Scientist: The target is the head-tail adaptor protein: MYSPQTFFLQEVKGQKPDGLGGLIDDWGLFKEVSGYIDLVTGTDETTKQNAFVEESTHILIIPEFIEGITDNMRVVDQTNRYYDITYSDNPVGIKHHNEIYLKFEGVLSGEE

The starting nanobody, numbered sequentially along its chain, is: EVQLVESGGGLVQAGGSLRLSCVASGITVSETSLAWYRQPPGNERDWVATISLIAINYADSVKGRFTVSRDNAKNTLYLQMNSLEPEDTATYYCWDFYNRIWGQGTLVTVSS

Predicted structure:
Amino acid sequence: MYSPQTFFLQEVKGQKPDGLGGLIDDWGLFKEVSGYIDLVTGTDETTKQNAFVEESTHILIIPEFIEGITDNMRVVDQTNRYYDITYSDNPVGIKHHNEIYLKFEGVLSGEE
Amino acid sequence: EVQLVESGGGLVQAGGSLRLSCVASGITVSETSLAWYRQPPGNERDWVATISLIAINYADSVKGRFTVSRDNAKNTLYLQMNSLEPEDTATYYCWDFYNRIWGQGTLVTVSS
Repeated sequence: MYSPQTFFLQEVKGQKPDGLGGLIDDWGLFKEVSGYIDLVTGTDETTKQNAFVEESTHILIIPEFIEGITDNMRVVDQTNRYYDITYSDNPVGIKHHNEIYLKFEGVLSGEE
Repeated sequence: EVQLVESGGGLVQAGGSLRLSCVASGITVSETSLAWYRQPPGNERDWVATISLIAINYADSVKGRFTVSRDNAKNTLYLQMNSLEPEDTATYYCWDFYNRIWGQGTLVTVSS
């Protein structure tokens, strides 16, 4: 029995100093959502048919429809793991849920 | 400017209790998602608990013993720690998912 988990959809709001004389992306909140994350196993009938899906490590299911999710965003979970969005399936004609394919990239240290 | 300040750490015997506080400024605790993490000596920072706008979640190792809560009037996040064990010894940090900042930490030492 699984409860949904909290995820933070983030987008780049601009650039900020990296402390070393350069610039890094300034990630900010787009939306906090409730959803279910699972590993991409390749046993789903459609999972292996798309190059973006083949890059993916996880799928995030958001049971409500959230408009405006783009693959320029990232997902951070409640344990501070972050994921790049490889493919967002957000059909306009079916507004019941979102399916977001993710690639796990690491854990945010918070020191930066 | 956003700032998080932890307090309430100290030395406690196994089986005892402590309540940690995280006082926030520059944000409103009821309008953000916050977490407790801990860093045992010589180890990486581990997730403890998250209180988001939609859910409260705990690491398996602390479920039933730790409770996270907010006091909106004092703009403070609490971590009530009961039935403390020596493995709970760590520096405890609060984290703001929206602004991606850490507090300075408060040390908890649980003696056997």

Colleague: All the structures and outcomes here are computed predictions, not measurements.

Scientist: The first round is p.Trp95Asn, in the binder's CDR3. What happens?

Colleague: Predicted affinity is far lower. Trp95 hydrogen-bonds to the target's Asn80 and lies against both that residue and Gly110. The variant has no reliable placement on the target. Asparagine can hydrogen-bond too, but probably lacks the reach and broad surface of the indole ring.

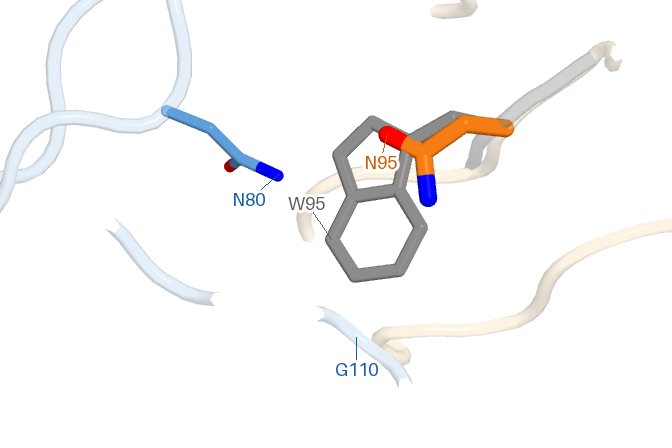
The p.Trp95Asn variant is overlaid on the earlier pose near target Asn80 and Gly110, with the old side chain gray, the new one orange and target residues blue. The close-ups each come from a single predicted structure, whose polar contacts are dashed; some don't hold up in repeat predictions, and the text doesn't count them.

Scientist: What about p.Phe97Glu, in the same loop?

Colleague: The modelled interaction gets much weaker. The binder's Phe97 rests against target Phe8 and Gln78, and with glutamate the binding position becomes uncertain. Putting a charge beside an aromatic ring, where another ring used to be, is likely costly.

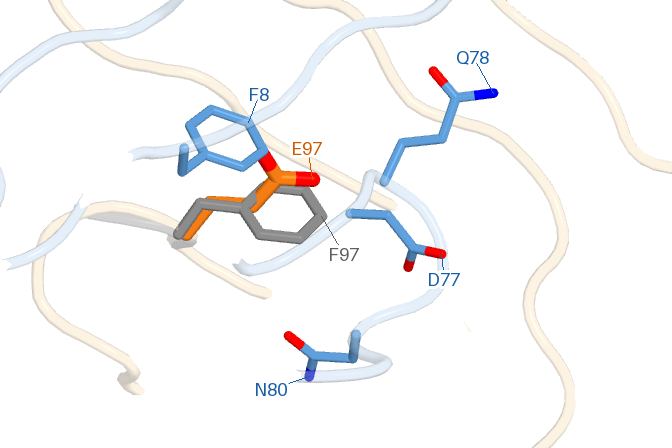
An overlay on the earlier pose shows p.Phe97Glu with target Phe8, Asp77, Gln78 and Asn80.

Scientist: And p.Phe97Lys together with p.Tyr98Leu?

Colleague: That is a poorer predicted binder, with no dependable pose. Both CDR3 rings touch target Phe8 in the starting design, and Tyr98 also meets target Leu29 and hydrogen-bonds to Glu32. The pair removes both rings and the hydroxyl, so I can't divide the blame.

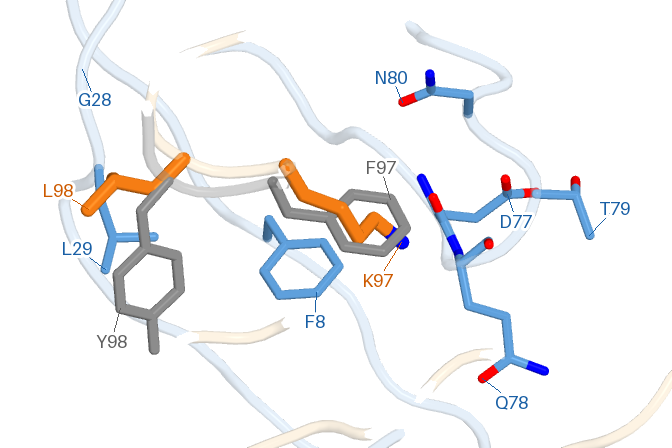
Swaps p.Phe97Lys and p.Tyr98Leu are superimposed on the earlier pose near target Phe8, Leu29 and Gln78.

Scientist: How does p.Leu53Phe in CDR2 fare with p.Arg100Lys in CDR3?

Colleague: The combination is predicted to be very harmful. The binder's Leu53 lies against target Glu32 and bonds to it through its own backbone. Arg100 forms a salt bridge with target Asp26, though it also sits near the positive Lys16 and Arg74. The variant can't be placed confidently, and either the bulkier ring or the reshaped cation could be responsible.

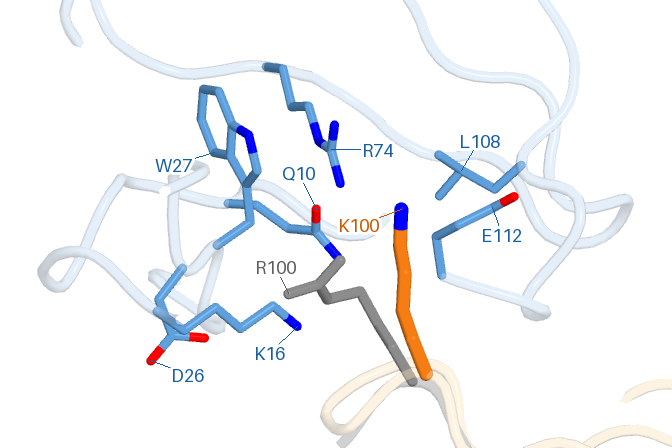
Here p.Arg100Lys is laid onto the earlier pose among target Lys16, Asp26, Trp27 and Arg74.

Scientist: Next is p.Ala55Asn with p.Trp95Thr.

Colleague: Predicted affinity drops a long way, and the pose is unresolved. Ala55, in CDR2, only grazes target Thr6, whereas Trp95 covers target Asn80 and Gly110. Given the first round, I suspect the lost tryptophan, but the two swaps aren't separated.

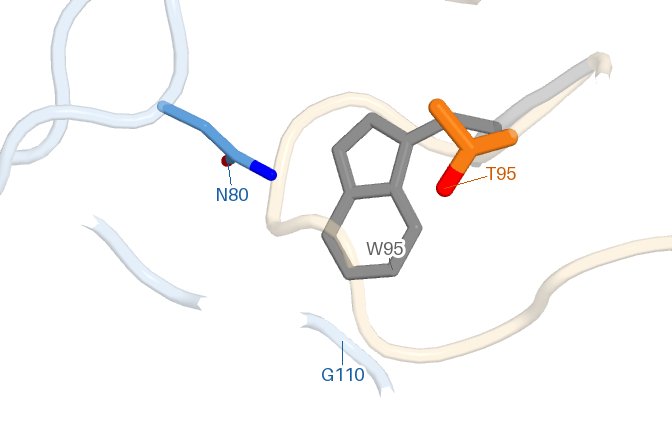
The overlay on the earlier pose shows p.Trp95Thr beside target Asn80 and Gly110.

Scientist: What does p.Ser33Asn with p.Phe97Tyr do?

Colleague: It makes a much poorer predicted binder, without a trustworthy pose. Ser33, in CDR1, hydrogen-bonds to target Glu32 and touches Phe8, the same target ring that the binder's Phe97 meets. Both replacements are larger, so crowding there is one possibility.

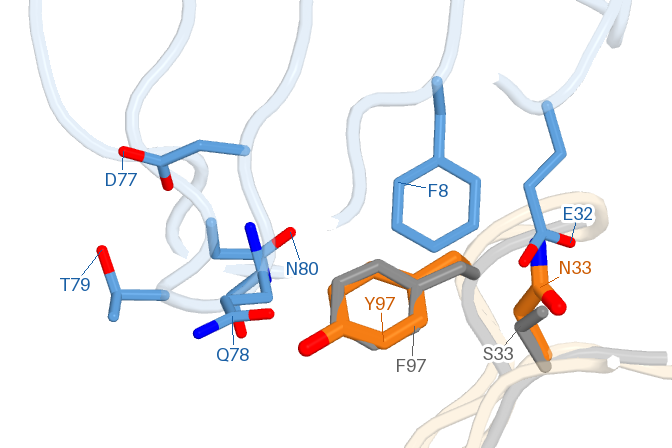
Swaps p.Ser33Asn and p.Phe97Tyr are set on the earlier pose around target Phe8, Glu32 and Gln78.

Scientist: And p.Leu53Arg plus p.Tyr98Lys?

Colleague: The modelled interaction gets weaker. Both original residues contact target Glu32, so positive charges might seem suitable, but no convincing pose emerges. Lysine also gives up the ring that Tyr98 holds against target Phe8 and Leu29. That may matter, although neither swap is isolated.

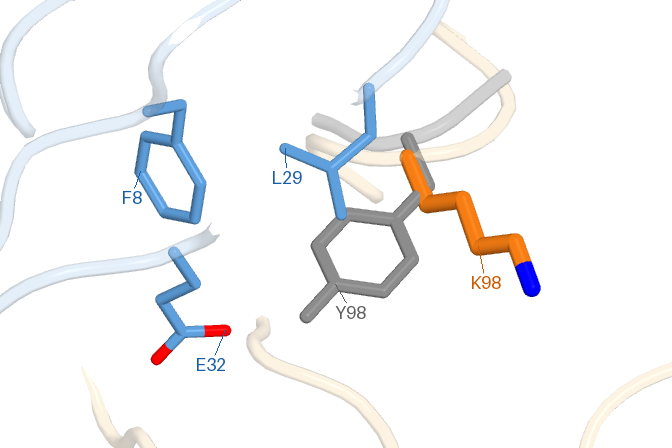
This close-up shows p.Tyr98Lys with target Phe8, Leu29 and Glu32.

Scientist: What about p.Phe97Val alone?

Colleague: It is predicted to be harmful, and leaves the placement in doubt. Valine is nonpolar but short and branched, and probably can't span target Phe8 and Gln78 as phenylalanine does. Hydrophobicity alone seems insufficient here.

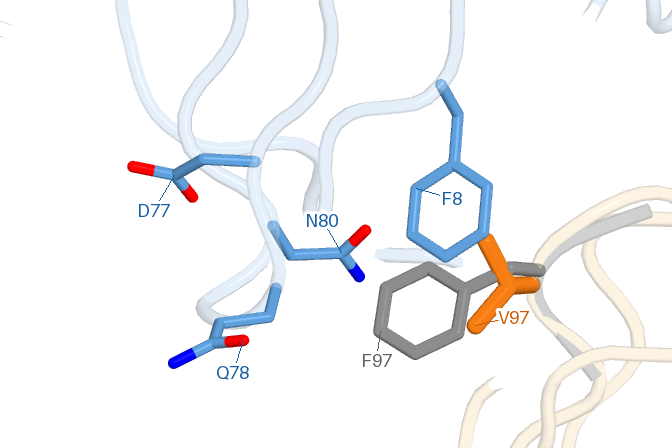
The p.Phe97Val variant is superimposed on the earlier pose near target Phe8 and Gln78.

Scientist: Then p.Thr50Gln, in CDR2?

Colleague: Predicted affinity is lower. The binder's Thr50 only brushes target Gln78, yet the variant has no settled pose. So light a contact doesn't explain the loss. The running best is still the starting design.

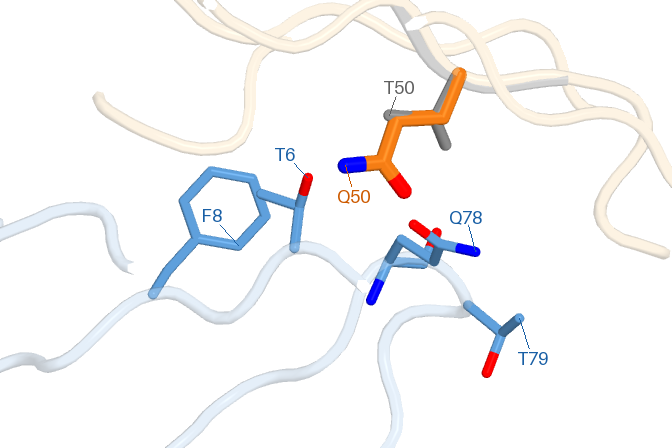
An overlay on the earlier pose shows p.Thr50Gln with target Thr6, Phe8, Gln78 and Thr79.

Scientist: How about p.Ala55Gln?

Colleague: The modelled interaction gets stronger, and this becomes the running best. Where alanine hardly reached target Thr6, glutamine hydrogen-bonds to Thr6, Ser34 and the backbone of Pro4 and Gln5, all on the target. The binder's Asn57 gains a bond to the Pro4 backbone as well. A long side chain whose amide both donates and accepts hydrogen bonds appears well suited to this polar patch.

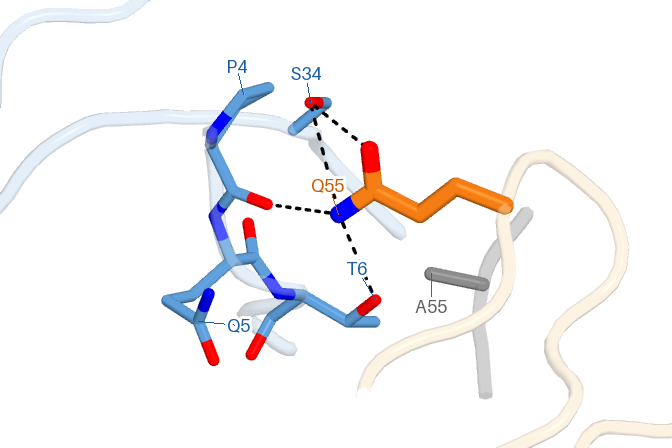
The p.Ala55Gln swap is shown with target Pro4, Gln5, Thr6 and Ser34.

Scientist: With Gln55 carried forward, what does p.Phe97Tyr do by itself?

Colleague: Predicted affinity is much lower. The only addition is a hydroxyl on the ring that meets target Phe8 and Gln78, yet the pose becomes unreliable. The hydroxyl may not be accommodated in these surroundings, but the contacts don't show why.

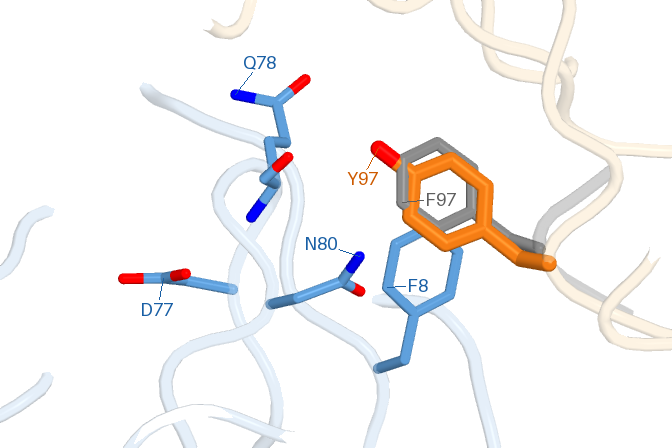
Here p.Phe97Tyr is laid onto the earlier pose near target Phe8, Asp77, Gln78 and Asn80.

Scientist: And p.Ser33Ala together with p.Phe97Tyr?

Colleague: That is a better predicted binder, and both swaps join the running best. Ala33 gives up serine's bond to target Glu32 but still touches Phe8. Tyr97 keeps the contacts with target Phe8 and Gln78 and adds a hydrogen bond to the Gln78 backbone. The binder's framework Tyr37 also comes to rest against target Thr79.

Scientist: Which swap accounts for that?

Colleague: Only Ala33 distinguishes this variant from the previous one, so it makes the difference when Tyr97 is present. Perhaps the smaller residue lets the tyrosine settle where serine and asparagine don't. Without a variant pairing Ala33 and Phe97, I can't say what it does alone.

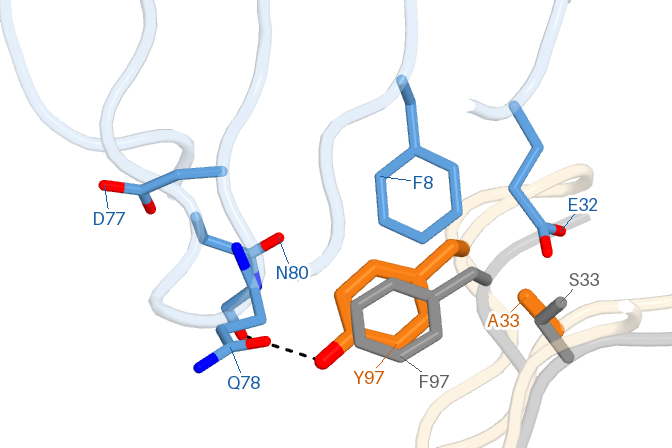
Swaps p.Ser33Ala and p.Phe97Tyr appear with target Phe8, Glu32 and Gln78.

Scientist: From there, what about p.Ala33Met?

Colleague: It is predicted to be severely harmful, with no credible pose. The binder's Ala33 already touches target Phe8, so methionine probably has too little room. That fits a position that needs to stay small.

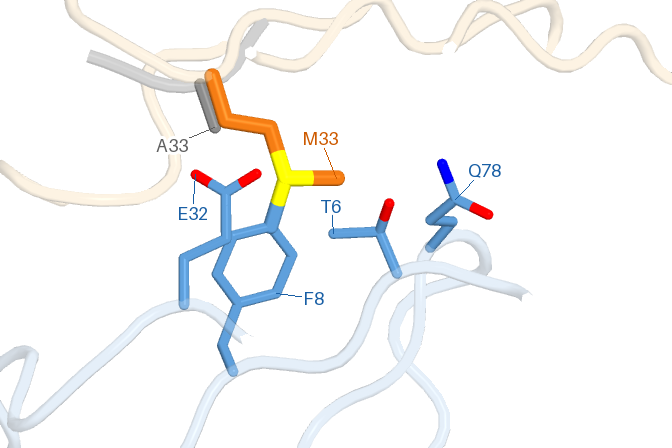
This view shows p.Ala33Met among target Thr6, Phe8, Glu32 and Gln78.

Scientist: What does p.Arg100Lys do on its own?

Colleague: The modelled interaction gets far weaker. In the running best, Arg100 lies against target Trp27 and Glu112 and hydrogen-bonds to their backbones, still close to Lys16 and Arg74. With lysine, the placement is uncertain. It keeps the potentially repulsive charge while losing arginine's flat, hydrogen-bonding end, which may be a poor trade.

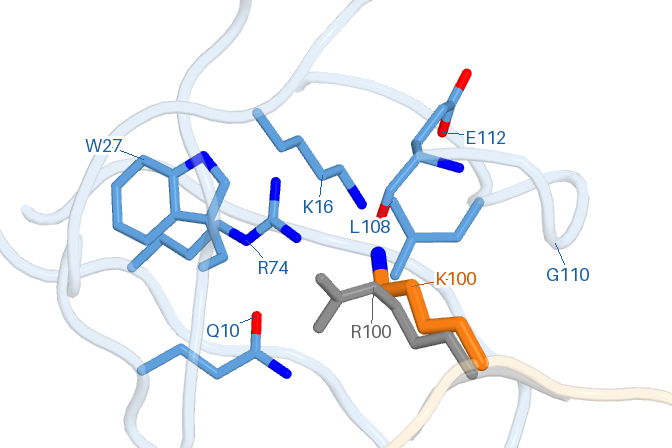
The p.Arg100Lys variant is overlaid on the earlier pose near target Lys16, Trp27, Arg74 and Glu112.

Scientist: And p.Arg100Tyr?

Colleague: Predicted affinity is higher, so Tyr100 enters the running best. It gives up the contacts with target Glu112 but keeps a bond to the Trp27 backbone, adds one to Gln10, leans on Leu108 and pairs backbone to backbone with Glu111. Nearby, the binder's Ile101 now meets target Glu111, while its Trp102 touches Gly110 and also bonds to the Glu111 backbone. Tyrosine plausibly supplies a flat, hydrogen-bonding group without a positive charge beside target Lys16 and Arg74.

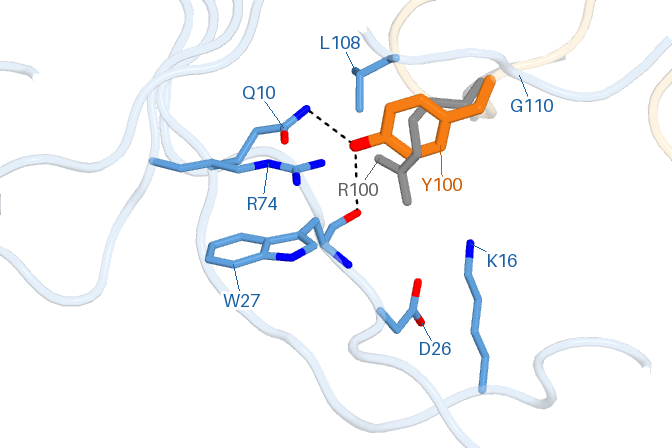
The p.Arg100Tyr swap is shown with target Gln10, Lys16, Trp27, Arg74 and Leu108.

Scientist: What about p.Leu53Arg with p.Trp95Leu?

Colleague: It is a poorer predicted binder. Arg53 retains the backbone bond to target Glu32 but loses leucine's snug contact. Leu95 only skims target Asn80, without the hydrogen bond or the Gly110 contact. The binder's Tyr100 also loses its bonds to target Gln10, Trp27 and Glu111. New contacts from binder Tyr37, Thr50 and Tyr100, to target Thr79, Thr6 and Leu108 respectively, apparently don't compensate. Either swap could contribute.

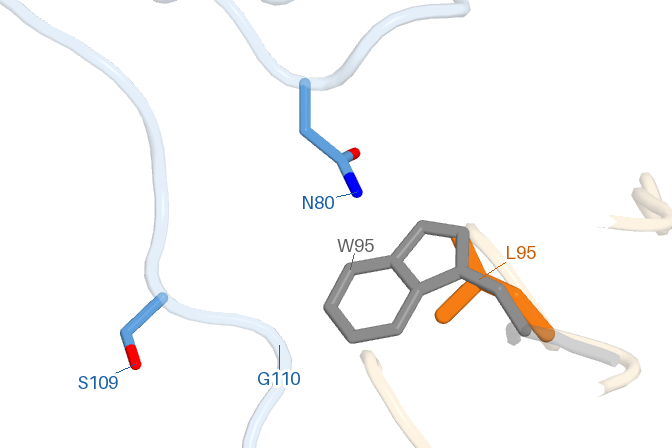
This close-up shows p.Trp95Leu beside target Asn80, Ser109 and Gly110.

Scientist: So which design is best overall?

Colleague: The one carrying p.Ser33Ala, p.Ala55Gln, p.Phe97Tyr and p.Arg100Tyr. Its interface is confidently modelled, and its predicted affinity is far higher than the starting design's.

Its sequence is: EVQLVESGGGLVQAGGSLRLSCVASGITVSETALAWYRQPPGNERDWVATISLIQINYADSVKGRFTVSRDNAKNTLYLQMNSLEPEDTATYYCWDYYNYIWGQGTLVTVSS

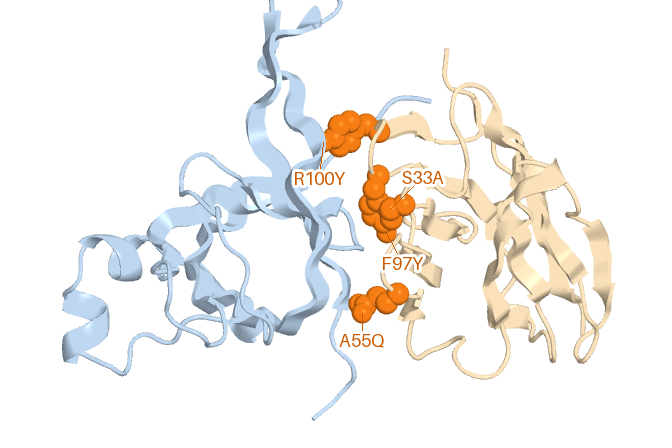
The whole final complex shows the target in pale blue and the binder in pale orange, with side chains that differ from the start as orange spheres.

Scientist: What does this target want from a binder?

Colleague: The predictions favor an aromatic CDR3: Trp95 against target Asn80 and Gly110, Tyr97 against Phe8 and Gln78, Tyr98 against Phe8, Leu29 and Glu32, and Tyr100 reaching Gln10, Trp27 and Leu108. Tyr97 is favored only alongside the small Ala33.

In CDR2, they favor the long amide of Gln55 for target Pro4, Gln5, Thr6 and Ser34, while binder residues 52 to 54 hold target Glu32. The framework contributes too, with Tyr37 and Trp47 around target Gln78 and Thr79, Trp102 along the target's C-terminal tail, and Arg45 in a salt bridge with target Glu112.

On the binder, the predictions argue against shrinking Trp95, losing the ring at 97, adding bulk at 33, and placing glutamine at 50 or lysine at 100. Leu53 and Tyr98 also look worth keeping, though that evidence comes only from paired swaps.